Mutational analysis of a nanobody designed against a NifU-like protein

The starting design was a 115-residue nanobody with no reliably defined position on its target, a NifU-like protein from Tenacibaculum (possibly a single domain of it). All structures and binding effects were computed rather than measured.

Target sequence: MSVETQSKVEKALEEIRPFLISDGGNIKLLSVENNIVKVQLEGACSGCSVNQMTLKNGVEATIKRHAPEIEEVINVA

Starting nanobody sequence: QVQLVESGGALVQPGGSLRLSCAASGFISDIHIDRWYRQAPGKEREWVAGMLVVIDKTSYEDSVKGRFTISRDDARNTVYLQMNSLKPEDTAVYYCNVRDDGEYWGQGTQVTVSS

Here is the predicted structure of the unmutated complex.
Amino acid sequence: MSVETQSKVEKALEEIRPFLISDGGNIKLLSVENNIVKVQLEGACSGCSVNQMTLKNGVEATIKRHAPEIEEVINVA
Amino acid sequence: QVQLVESGGALVQPGGSLRLSCAASGFISDIHIDRWYRQAPGKEREWVAGMLVVIDKTSYEDSVKGRFTISRDDARNTVYLQMNSLKPEDTAVYYCNVRDDGEYWGQGTQVTVSS
Repeated sequence: MSVETQSKVEKALEEIRPFLISDGGNIKLLSVENNIVKVQLEGACSGCSVNQMTLKNGVEATIKRHAPEIEEVINVA
Repeated sequence: QVQLVESGGALVQPGGSLRLSCAASGFISDIHIDRWYRQAPGKEREWVAGMLVVIDKTSYEDSVKGRFTISRDDARNTVYLQMNSLKPEDTAVYYCNVRDDGEYWGQGTQVTVSS
């Protein structure tokens, strides 16, 4: 894992975080290893609308835009 | 190349409403972020509202929450800012911003709230 890759991933999460916070949630970066990012979605809205599909559509896409070398983003429950 | 053109800025009385438009030309991906910023004379540009399009989530700066609404018409490739209960403090140039493969800005549209 490079310091540059981790910095890009952190920038991506900062872009997303306002949208999660306004809905009562947040996102935590757990690790960036072997071009795999592990995150933990926290305090989702009361309906818990953030799910695996939303992870692939929003979080993963944003991370890959910032760090194209990332191969997979995993949400650890 | 993405070009953004804002419109709808006007002079309105306190308590009034305006709807700003931001028409985009060129290709924008389905994972882009739409944002509105504003800059009052002598102040730094501040974020007002945003929309993460792929998951249809919005966020607002505290002072506009409940009064302003960001929305999008995908067919017209246009984002809107509905501004209600306008106050003199909302007077500013409002800028449209798109974060996609890069960051794109419009020219700004003047909103003035004064009696």

Residues were numbered sequentially along each chain, not by an antibody scheme. All mutations were in the nanobody, and each design was built on and compared with the best one so far, termed the baseline.

The first design combined K57Y and S59A in CDR2, and its predicted affinity improved over the starting sequence. The nanobody now took a defined position. Y57 lay against target F19, L20, D23, V50 and L55 and hydrogen-bonded to D23 and the F19 backbone, while A59 also rested on F19. Both mutations were kept, although their contributions could not be separated.

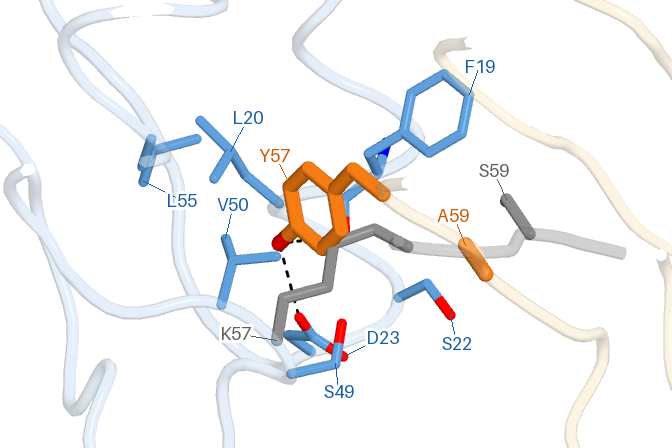
K57Y and S59A near target F19, D23 and V50, with old side chains in gray, new ones in orange and target residues in blue. Dashes in these pictures mark polar contacts in a single prediction; the text counts only contacts that most of the models share.

I31Q, in CDR1, was predicted to be neutral for binding. Isoleucine had packed against target R65, whereas glutamine only grazed A61 and R65. Elsewhere, nanobody R99 gained a hydrogen bond to target H66 and nanobody I33 lost contact with target E15, changes that may have offset each other. The baseline was retained.

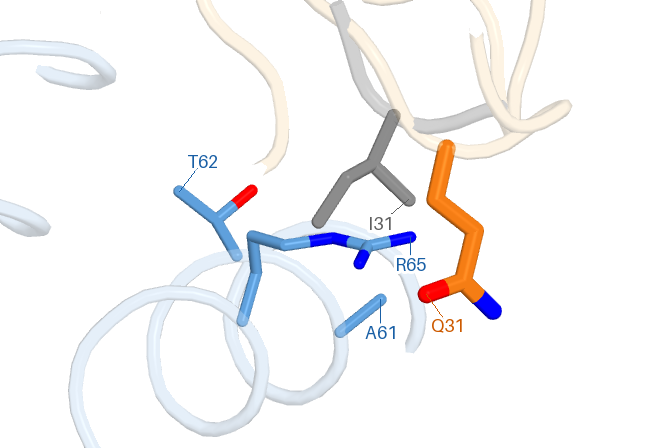
I31Q beside target A61, T62 and R65.

The G50D variant, altered in CDR2, was predicted to bind the target far worse. Glycine had lightly touched target F19, and with aspartate no dependable binding mode was found. There was presumably little room for a charged side chain beside this aromatic ring, and G50 was kept.

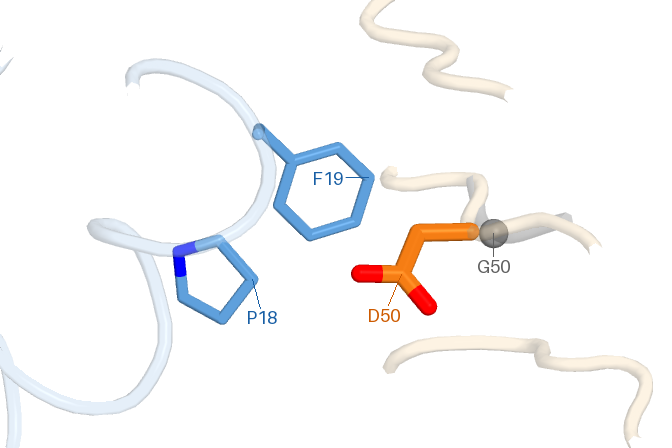
G50D laid onto the baseline pose, near target P18 and F19.

With S29A in CDR1 and L52F in CDR2, the nanobody was expected to bind more weakly than the baseline. S29 had brushed target R65 and L52 had packed against target F19. The variant's placement was too uncertain to show which mutation was responsible, and neither was adopted.

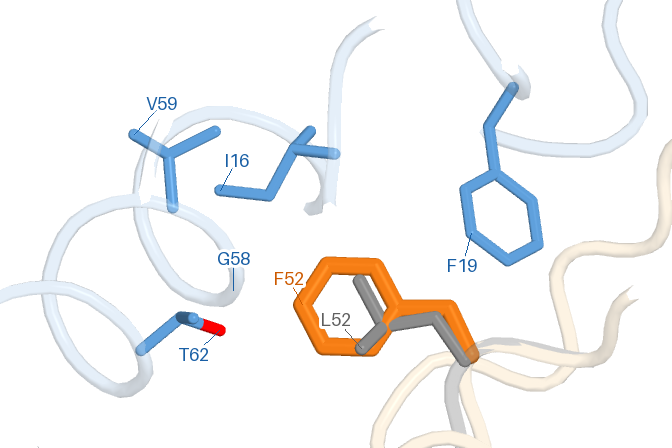
L52F among target I16, F19, G58, V59 and T62.

Once G50K and I55A were introduced into CDR2, binding was expected to fall sharply, and the pair was discarded. The model again lacked a settled orientation. Lysine may have crowded target F19, as suggested for aspartate, while alanine shortened a side chain that had covered target T54 and G58.

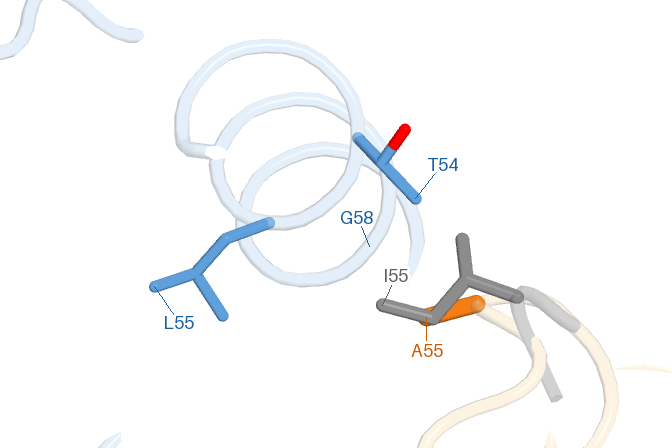
I55A laid onto the baseline pose, near target T54, L55 and G58.

In silico, the CDR3 mutation R99E raised affinity above the baseline. The local contacts did not explain this, since a salt bridge to target E15 gave way to two neighboring negative charges. The gain may have arisen elsewhere: nanobody W47, Y57 and T58 made new contacts with target S22, C48 and S49, respectively, although Y57 stopped packing on D23. R99E was carried forward.

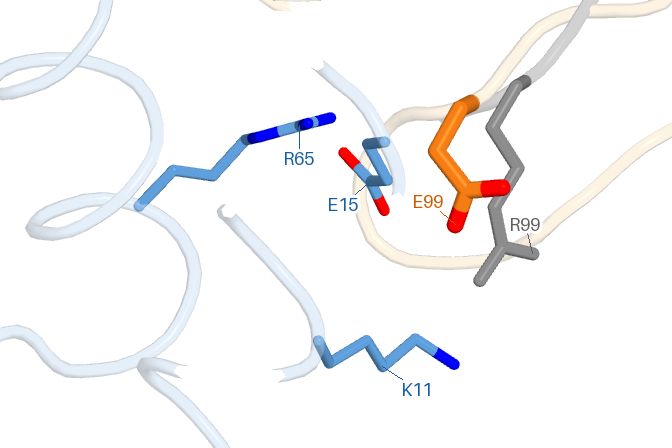
R99E with target K11, E15 and R65.

Together, H32L and D34I in CDR1 and L52W in CDR2 were predicted to benefit binding. L52 had reached only target F19 and G58, but tryptophan also covered I16, L55 and V59 and hydrogen-bonded to T62, as suits a large ring with a polar NH. L32 packed on target R65, which histidine had scarcely reached, and position 34 made no stable contact before or after. Nanobody R35 also gained a salt bridge to target E15, and nanobody E99 a hydrogen bond to H66. All three mutations entered the baseline, with none isolated as the cause.

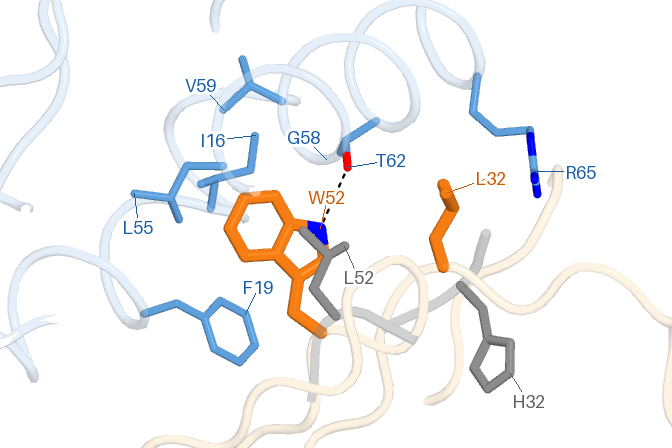
L52W and H32L against target I16, F19, L55, V59, T62 and R65.

The variant carrying L32T and Y57F was modelled as binding much worse and was dropped. T32 still lay against target R65, but F57, lacking the hydroxyl, could only pack against target D23 where tyrosine had hydrogen-bonded to it. That loss may have contributed, as may the disappearance of a salt bridge between nanobody D101 and target R65.

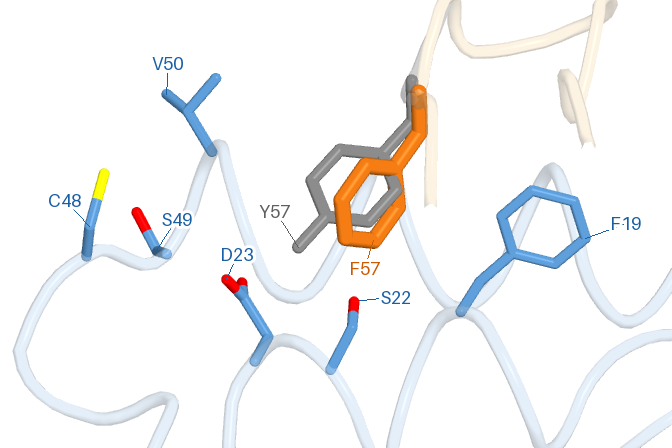
Y57F near target F19, S22, D23 and V50.

R35Y in CDR1, paired with W52F, was expected to weaken binding greatly. Y35 exchanged the salt bridge to target E15 for a backbone hydrogen bond and packing on F19. The smaller F52 kept target I16, F19 and G58 but lost L55, V59 and the hydrogen bond to T62. The D101 salt bridge was also absent, and the baseline stood.

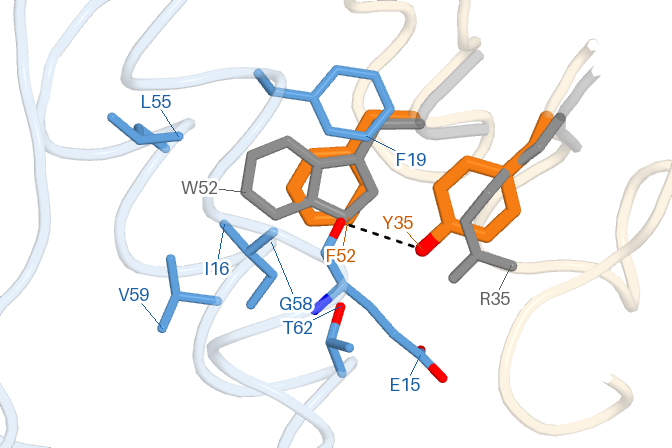
W52F and R35Y with target E15, I16, F19, L55, V59 and T62.

With I55Y alone, binding was expected to drop far below the baseline. Isoleucine had rested on target T54, whereas the tyrosine variant could not be placed with confidence. The long, rigid ring may have fitted poorly against this helix, and I55 was retained.

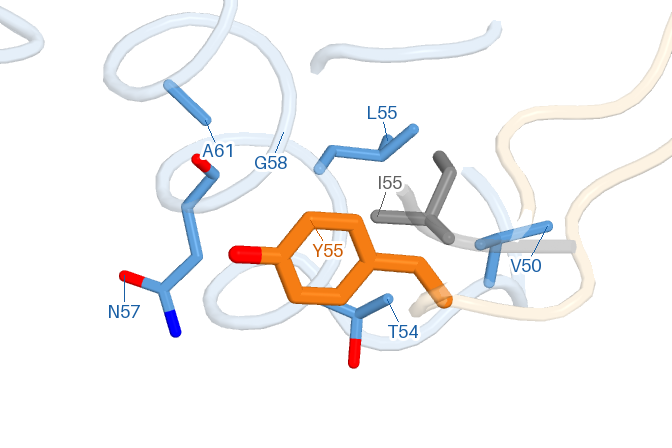
I55Y beside target T54, L55, N57 and G58.

The computed affinity of the L32Y variant declined relative to the baseline. Tyrosine kept the contact with target R65 and added T62, but the R35 salt bridge to target E15 and the E99 hydrogen bond to target H66 both disappeared. Extra packing apparently did not repay these polar losses, so leucine remained.

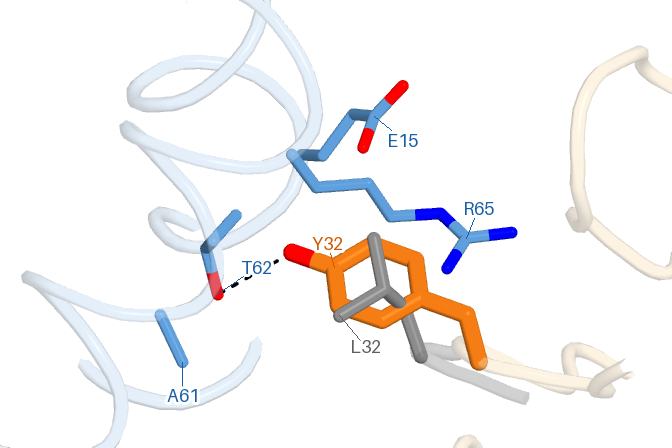
L32Y near target E15, A61, T62 and R65.

R35Y on its own was predicted to be detrimental and was set aside. Tyrosine again packed on target E15 and F19 and bonded to the E15 backbone, but could not replace the charge pairing, and the D101 salt bridge was lost too. The decline was smaller than with W52F included, suggesting that tryptophan at position 52 mattered in its own right.

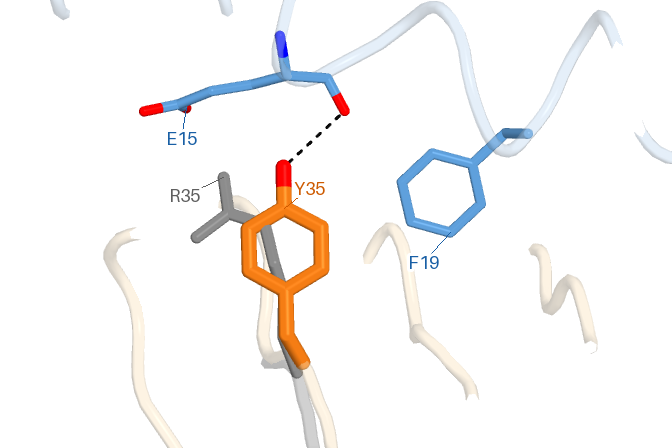
R35Y beside target E15 and F19.

The Y57K variant, which restored the original lysine, was predicted to bind better and became the baseline. Lysine gave up contact with target V50 but still lay along F19, and it replaced the hydrogen bond to D23 with a salt bridge. Charge complementarity thus seemed preferable here. This hinted that S59A had driven the first gain, although the surrounding sequence had since changed.

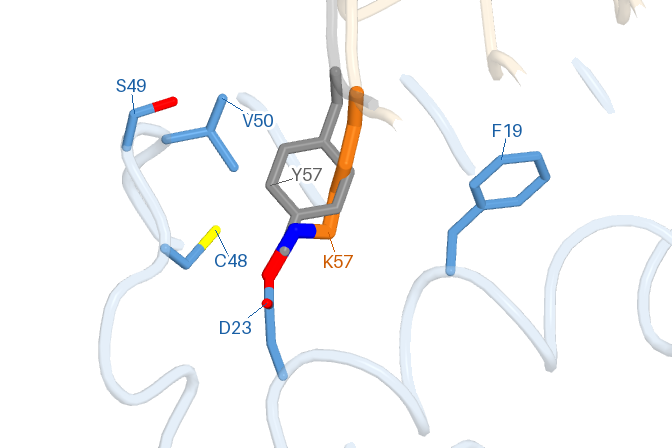
Y57K near target F19, D23 and V50.

The design combining R35Q and I55A was expected to bind more weakly than the baseline, and it was not pursued. Neutral glutamine made no lasting contact in place of the salt bridge to target E15, while alanine left T54 and only skimmed G58. The D101 salt bridge was lost again, and new packing by nanobody L32 and V54 apparently did not compensate.

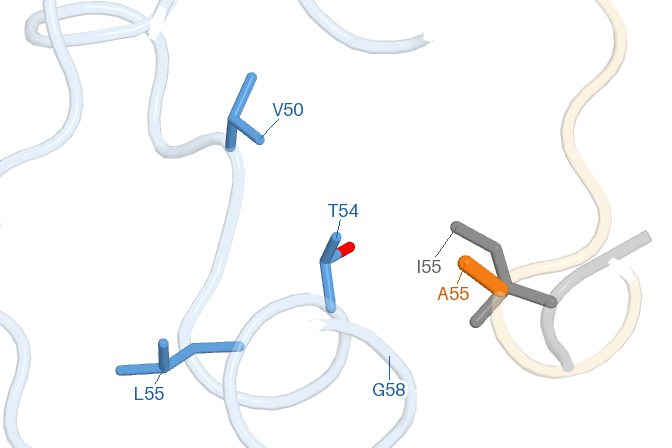
I55A near target T54, L55 and G58.

Once W52L, A59S and the CDR3 mutation D100G were combined, binding was expected to decrease steeply. S59 and the G100 backbone gained hydrogen bonds to the target P18 backbone and R65, respectively. However, leucine retained only F19 from tryptophan's broad footprint, and the D101 salt bridge was broken. These losses plausibly dominated, and none of the three was kept.

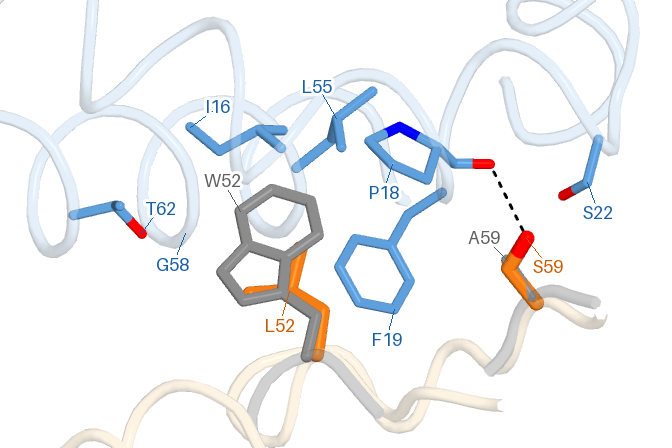
W52L and A59S with target I16, P18, F19, L55 and T62.

In silico, I33L in CDR1 together with G102D in CDR3 improved affinity, and both were accepted. Leucine packed on target E15 and F19 just as isoleucine had, and position 102 made no persistent contact in either form. The contacts therefore left this gain unexplained.

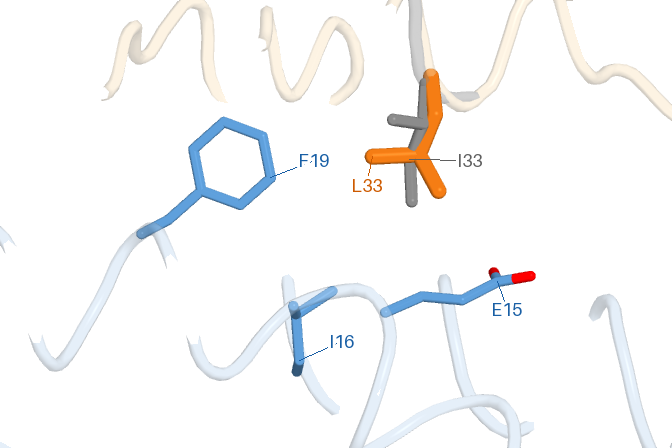
I33L against target E15, I16 and F19.

This last design was the best overall, with a confidently modelled interface and far better predicted binding than the start. It carried H32L, I33L, D34I, L52W, S59A, R99E and G102D.

Final nanobody sequence: QVQLVESGGALVQPGGSLRLSCAASGFISDILLIRWYRQAPGKEREWVAGMWVVIDKTAYEDSVKGRFTISRDDARNTVYLQMNSLKPEDTAVYYCNVEDDDEYWGQGTQVTVSS

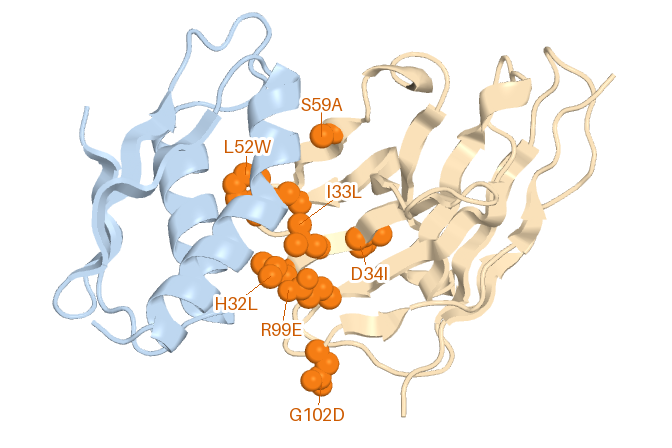
The final complex, with the target in pale blue, the nanobody in pale orange and side chains differing from the start as orange spheres.

Overall, the predictions favored a binder that covered the hydrophobic helical surface around target F19. Tryptophan at nanobody position 52 spanned target I16, F19, L55, G58 and V59 and hydrogen-bonded to T62. Nanobody L33, A59 and the chain of K57 surrounded F19, while compact aliphatic residues at 32 and 55 rested on target T62 and R65 and on T54, respectively. Around this core, the models favored complementary charges: nanobody R35 with target E15, K57 with D23, and D101 with R65, supported by a hydrogen bond from E99 to target H66. They disfavored charged side chains in place of G50, tyrosine at 32 or 55, smaller residues at 52, neutral replacements for R35, and changes that cost the D101 salt bridge, although several of these were seen only in combination.